User: My target is an OB domain-containing protein from Archaea.

Target sequence: MAEAIETGEQRKRNIAFKLRIGDILKARPITDGDKFLFVELGDKKVARVNILANCVDKYIQDGEKKYASLTVDDASGQIRLKAFGEDIEGLKEVVQGDTLQIIGTVREWNAELYIIPEVVKKVDPRWLLVRKLEIQNSRKDLPEDSNSPLKDMIMQKIKEAETDGGLDIDVIIMDTEASPDLINNEIKSLLEEGLIYEPRPGRLRWLG

Starting minibinder: GIEEKIRILEELIGMNDNEVFKRAEKYKKQAKREGDEDILDFIDDIMPYALEGNLNALRVILEKLRAAQ

The two are predicted to dock like this:
């Protein structure tokens, strides 16, 4: 297959699809022989993406071989950004906990999907919620439950823990008068709504 | 084109594995300067192998490119 979907020329008019990371990871990889081309999501050929996600891990090697990797998470999944050579400069200012708008090209290496970033920009964490609702609305999946006393209480506990760098899920379960299953369901809902994020396994921080 | 990609790989597999990344990085800079998106895309695909110094993986890619001509 020729490279008609070419992502690398000034023909960068390929659409950067607004997606959740989980959508990218579930999409079917399409190859030409052994060369990865794009992921197929429904009827869309997705080579370029526009995602909002939190940086949850950062690795920079700025020596003889220059390489940087960010792990980003939008509650629907995690994916890495990878930069090589002088391109690592664009990632140096990112810190764990930053919310980022990322435009870049999906690639596959060793059975791992990752992104070569074109744009990485710090944004207000509240844009995670906007993006989640925008995508849900285009799929007519908008959640109908609005207020939950349990959800509100969990949110308040997480907000109050900001000065401590967040709150452990185990502590929420121990301190909240509800079954662990209900608490976990509300935490999952809050994560999916983009109201909180999980910078490390088992630890939650407020996105607001 | 495919001929240039083959030539790049032939050079890289002939180098010490600890020098491959620097040479690949030079090809990346050249492709950026020339606006050669096809070669830039290709270099980005092989950069993980170059980072590891994995000449065997590069040889496999080379053989596949030769077979595809």
């Amino acid at each position: 297959m020729a490279e008609a979907i070419e992502t690398g020329e000034q023909r960068k008019r390929n659409i950067a699809f607004k997606l959740r990371i989980g959508d990218i990871l579930k999409a079917r990889p399409i190859t030409d022989g052994d060369k990865f081309l794009f992921v197929e999501l429904g009827d869309k050929k997705v080579a370029r993406v526009n995602i909002l996600a939190n940086c949850v891990d950062k690795y920079i090697q700025d020596g003889e071989k220059k390489y940087a990797s960010l792990t980003v998470d939008d509650a629907s999944g995690q994916i890495r950004l990878k930069a090589f050579g002088e391109d690592i400069e664009g990632l140096k200012e990112v810190v764990q906990g930053d919310t980022l708008q990322i435009i870049g090209t999906v690639r596959e290496w060793n059975a791992e999907l990752y992104i070569i970033p074109e744009v990485v920009k710090k944004v207000d964490p509240r844009w995670l919620l906007v993006r989640k609702l925008e995508i849900q609305n285009s799929r007519k999946d908008l959640p109908e439950d609005s207020n939950s006393p349990l959800k509100d209480m969990i949110m308040q506990k997480i907000k109050e823990a900001e000065t401590d760098g967040g709150l452990d899920i185990d502590v929420i379960i121990m301190d909240t008068e509800a079954s662990p299953d209900l608490i976990n369901n509300e935490i999952k809902s809050l994560l999916e709504e983009g109201l909180i994020y999980e910078p490390r396994p088992g630890r939650l921080r407020w996105l607001g | 084109g495919i001929e240039e990609k083959i030539r790049i790989l032939e050079e890289l597999i002939g180098m010490n594995d600890n020098e491959v990344f620097k040479r690949a990085e030079k090809y990346k800079k050249q492709a950026k300067r020339e606006g050669d998106e096809d070669i830039l895309d290709f270099i980005d695909d092989i950069m993980p192998y170059a980072l590891e110094g994995n000449l065997n993986a590069l040889r496999v890619i080379l053989e596949k490119l030769r077979a595809a001509q």

Model: Every structure and every effect on binding described here comes from computation, not experiment.

User: Does binding survive D45W intact?

Model: No, it is predicted to weaken. Asp45, on binder helix 3, forms salt bridges with the target's Lys35 and Arg107. With tryptophan there, the binder has no reliable placement, probably because a bulky neutral ring cannot pair with those positive charges. Asp45 stays.

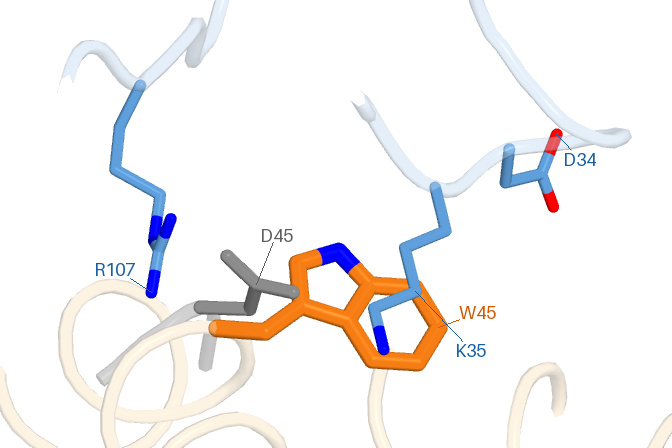
D45W beside target Asp34, Lys35 and Arg107, with the old side chain gray, the new one orange and target residues blue. Dashes in these pictures mark polar contacts in a single prediction; the description keeps to bonds found in a majority of the models.

User: What is the expected affinity change for E25Y?

Model: An increase. Glu25, on binder helix 2, touches target Gly85 and hydrogen-bonds to the Glu86 backbone. Tyrosine lies along the target from Phe84 to Asp87 and hydrogen-bonds to Asp87. It plausibly helps by covering more surface while removing a negative charge beside acidic residues. This design becomes the running best.

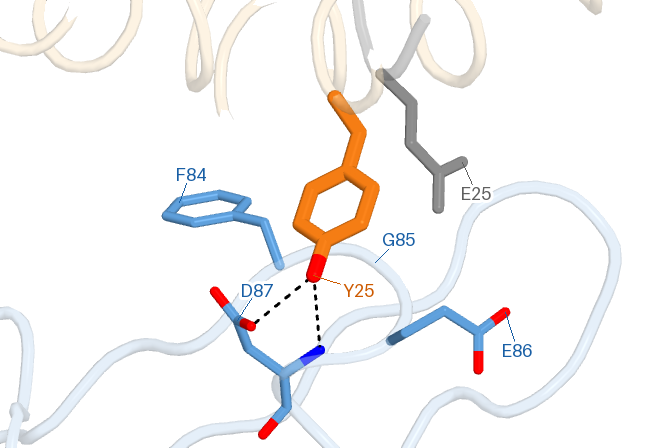
E25Y with target Phe84, Gly85, Glu86 and Asp87.

User: Assess whether K22N damages binding to the target.

Model: It doesn't; predicted binding is stable. Lys22, on binder helix 2, only grazes target Glu64. Asparagine hydrogen-bonds to that residue's backbone, and binder Tyr25 gains a bond to the backbone of target Glu86. These bonds bring no clear benefit, perhaps because they merely replace bonds to water, so Lys22 stays.

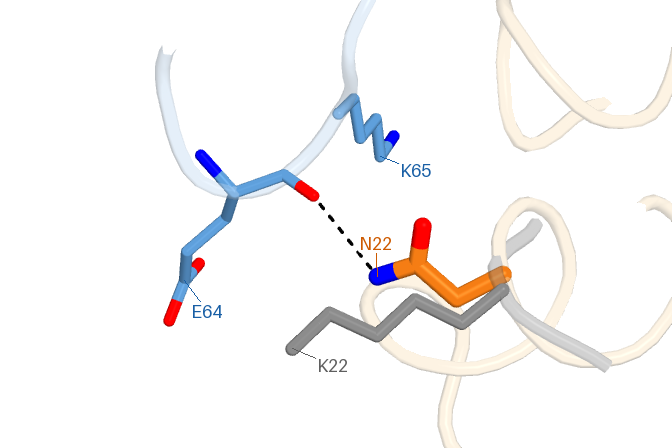
K22N near target Glu64 and Lys65.

User: Does the Y49L design lose affinity for the target?

Model: Yes, predicted affinity is lost. Tyr49, on binder helix 3, just brushes target Trp109. Leucine sits against that ring, and binder Leu51 gains contact with target Phe84, so the contacts don't explain the loss. Tyr49 is retained.

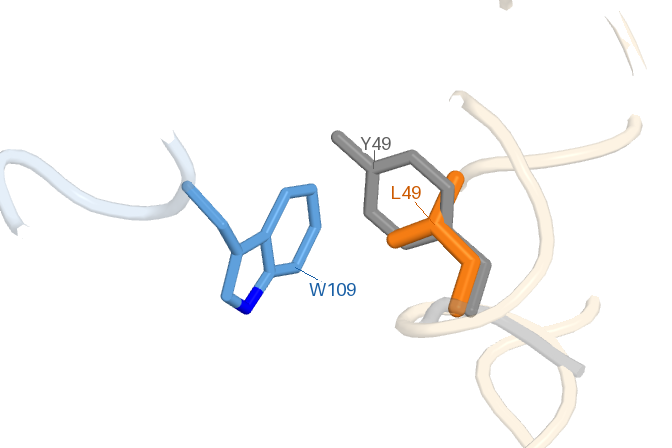
Y49L next to target Trp109.

User: Where does D45L land relative to the running best?

Model: Far below it in predicted binding. Binder Asp45 gives up its salt bridges to target Lys35 and Arg107, and no dependable bound arrangement emerges. Leucine is much smaller than tryptophan, which suggests that the shared problem is lost charge or polarity more than bulk. The replacement is dropped.

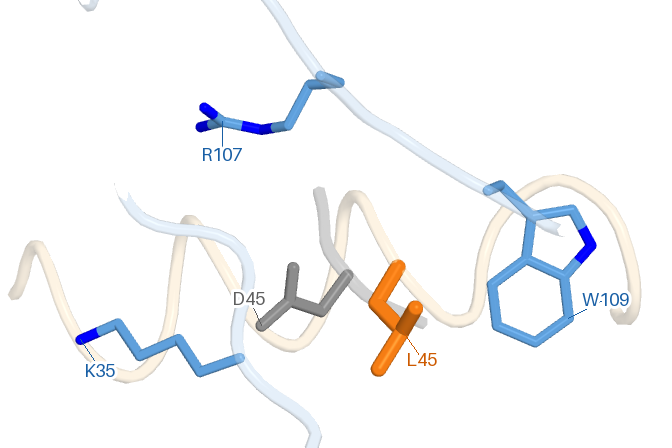
D45L with target Lys35, Arg107 and Trp109.

User: Can I order L51E without worrying about losing binding?

Model: No, binding is predicted to drop sharply. Leu51, on binder helix 3, rests against target Lys65 and Tyr67, and its backbone hydrogen-bonds to Lys65. With glutamate, the binder's position becomes uncertain. Despite the lysine's charge, this spot seems to favor nonpolar contact with its hydrocarbon stem and the tyrosine ring. Leu51 stays.

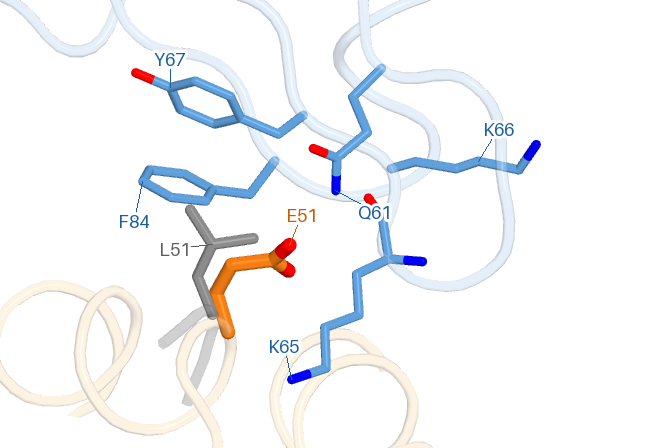
L51E laid onto the earlier design's pose, near target Lys65, Tyr67 and Phe84.

User: Does binding survive P48H intact?

Model: Yes, and it is predicted to improve. Pro48, on binder helix 3, contacts target Trp109. Histidine keeps that contact, reaches target Phe84 and Tyr114, and hydrogen-bonds to Lys82. A polar ring appears to suit this aromatic patch, and removing proline may also help the helix.

Contacts shift elsewhere too. Binder Asp17 meets target Lys65, and binder Asp38 takes over from Asp41 in pairing with target Lys35. Binder Asp41 trades its backbone hydrogen bond to target Arg107 for packing, while binder Lys28 loses its salt bridge to target Asp87. P48H joins E25Y in the running best.

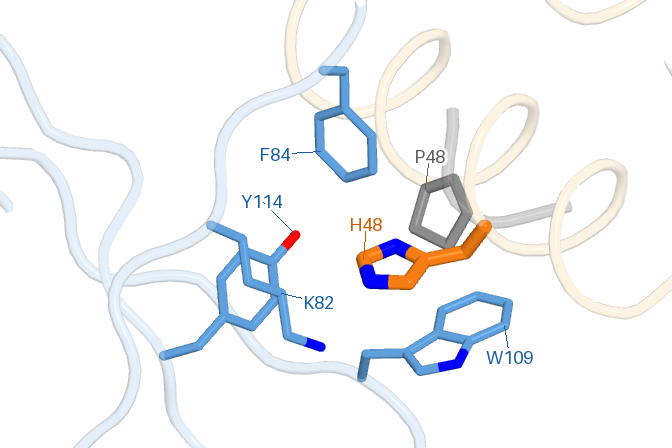
P48H among target Lys82, Phe84, Trp109 and Tyr114.

User: What is the expected affinity change for D45V?

Model: A decrease. In the running best, binder Asp45 now lies against target Trp109 without its earlier salt bridges. Valine does likewise, but binder Asp44 loses contact with target Phe84. Aspartate may still suit the positively charged surroundings better than a nonpolar group, and valine's branching is unfavorable in helices. Asp45 is kept.

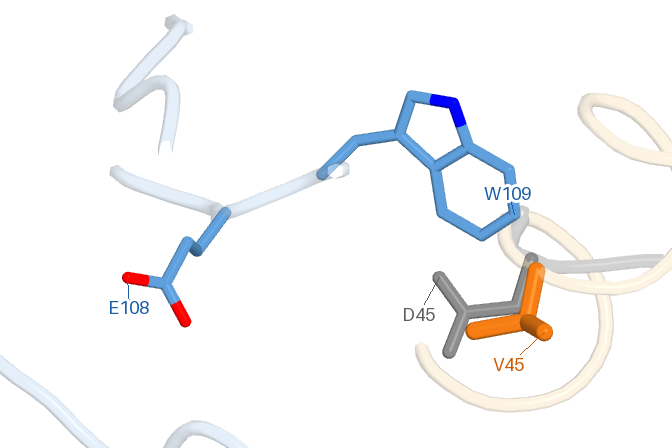
D45V beside target Glu108 and Trp109.

User: Assess whether F21A damages binding.

Model: It does; modelled binding suffers. Phe21, on binder helix 2, spans target Lys65, Lys66 and Phe84, whereas alanine reaches only Lys65. Binder Tyr25 also loses its hydrogen bond to target Asp87. Binder Lys28 and Lys29 gain salt bridges to target Asp87 and Glu86, and binder Leu51 meets target Lys65, but these apparently cannot make up for the missing ring. Phe21 stays.

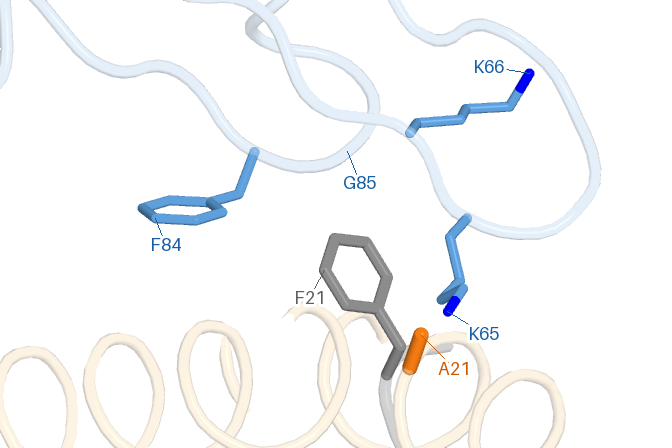
F21A with target Lys65, Lys66, Phe84 and Gly85.

User: Does the D44Y design lose affinity?

Model: No, it gains predicted affinity. Asp44, on binder helix 3, touches target Phe84 and forms a salt bridge with Arg107. Tyrosine gives up that bridge and nestles against target Phe84, Arg107 and Ile116, so broader packing seems to outweigh the charge pair. Binder Lys28 also replaces Lys32 as the salt-bridge partner of target Asp87. D44Y is carried forward.

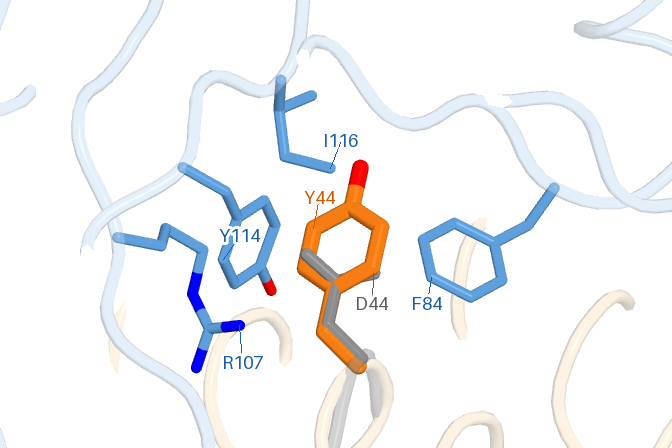
D44Y among target Phe84, Arg107, Tyr114 and Ile116.

User: Where does E19Q land relative to the running best?

Model: On par, by prediction. At position 19, on binder helix 2, neither glutamate nor glutamine makes lasting contact with the target, which probably explains why the charge matters little. The running best is unchanged.

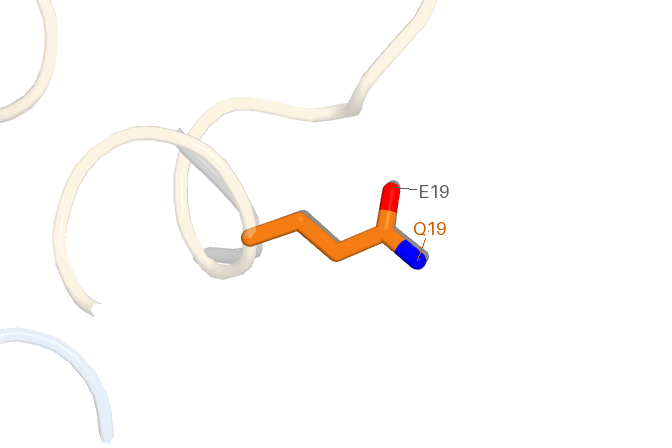
E19Q, with no target residue close enough to draw.

User: Can I order E11D without worrying about losing binding?

Model: Yes, binding is expected to hold steady. Glu11, on binder helix 1, has no consistent target partner, and neither does the shorter, equally charged aspartate. The replacement is not adopted.

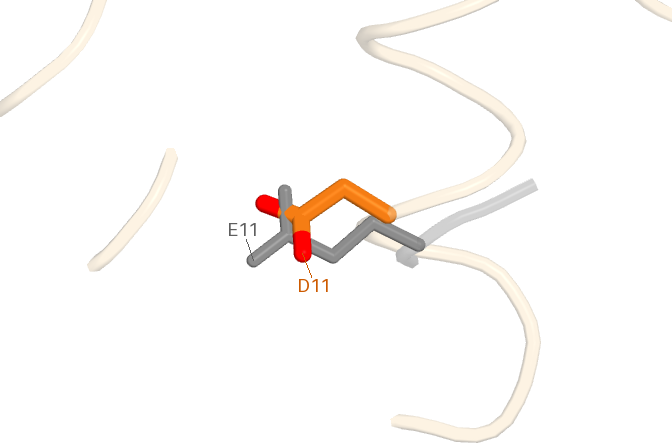
E11D on the binder, with no target residue in range.

User: Does binding survive I39T intact?

Model: Yes, it is predicted to stay intact. Neither isoleucine nor the smaller, more polar threonine engages the target steadily from this spot on binder helix 3. Ile39 stays.

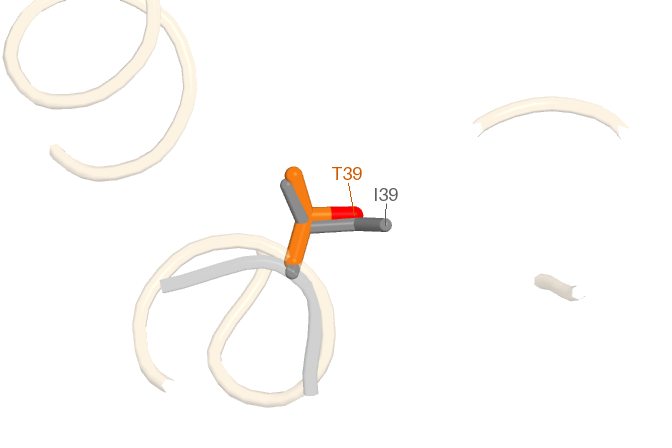
I39T, with no target residue near enough to show.

User: What is the expected affinity change for L51W?

Model: A decrease. Binder Leu51 now sits against target Tyr67 and Phe84. Tryptophan keeps Tyr67 and reaches target Tyr59, Gln61 and Lys65, but loses Phe84. Together with the glutamate result, this suggests a site that prefers a medium-sized nonpolar side chain, even when a larger one reaches further. Leu51 is retained.

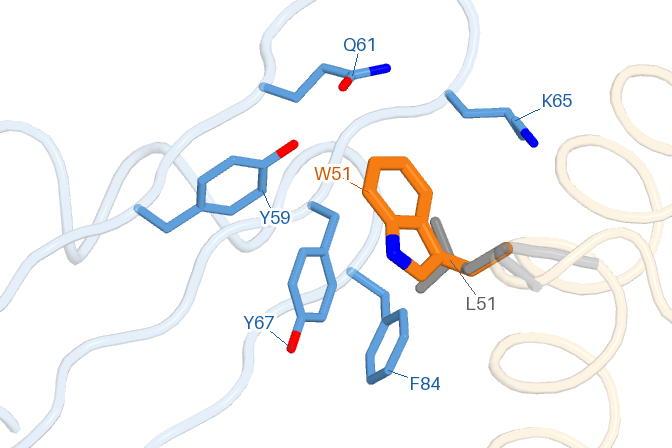
L51W with target Tyr59, Gln61, Lys65, Tyr67 and Phe84.

User: Assess whether E37Q damages binding.

Model: It doesn't; computed binding is about the same. Glu37, on binder helix 3, has no persistent target contact, and glutamine only skims target Arg11, apparently too lightly to matter. Glu37 stays.

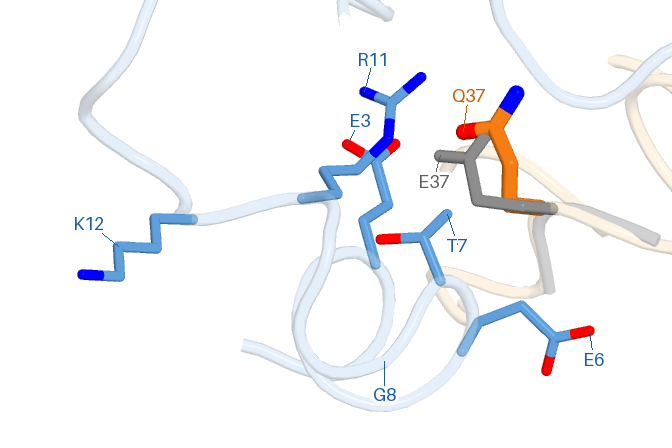
E37Q near target Glu3, Glu6, Arg11 and Lys12.

User: Which design is best overall?

Model: The one carrying E25Y+P48H+D44Y. Its predicted binding is far better than the starting design's, and its interface is modelled with confidence.

Final sequence: GIEEKIRILEELIGMNDNEVFKRAYKYKKQAKREGDEDILDFIYDIMHYALEGNLNALRVILEKLRAAQ

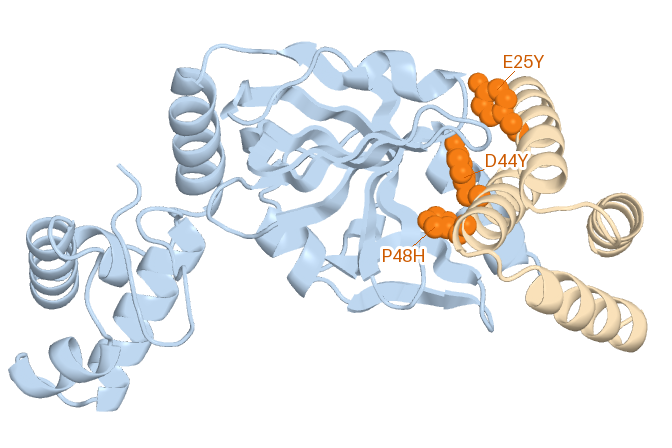
The whole final complex, with the target pale blue, the binder pale orange and side chains that differ from the start as orange spheres.

User: What does this target want from a binder?

Model: The predictions favor rings on binder helices 2 and 3, gathered around target Phe84. Binder Phe21 also covers target Lys65 and Lys66, and binder Tyr44 extends to target Arg107 and Ile116. Rings that can hydrogen-bond suit positions 25 and 48, where tyrosine reaches target Asp87 and histidine reaches target Lys82.

Around that center, they favor a medium-sized nonpolar residue at binder position 51, aspartate at 45, and tyrosine over leucine at 49. Binder Met47 and Glu52 contact target Phe84 and Trp109, respectively. Binder Asp17, Lys28, Asp38 and Asp41 pair with target Lys65, Asp87, Lys35 and Arg107, in that order, though no replacement tests these supporting positions.

The predictions argue against hydrophobic replacements at binder position 45, a negative charge or a bulky ring at 51, and trimming the ring from 21. Modest changes at 11, 19, 22, 37 and 39 make little predicted difference.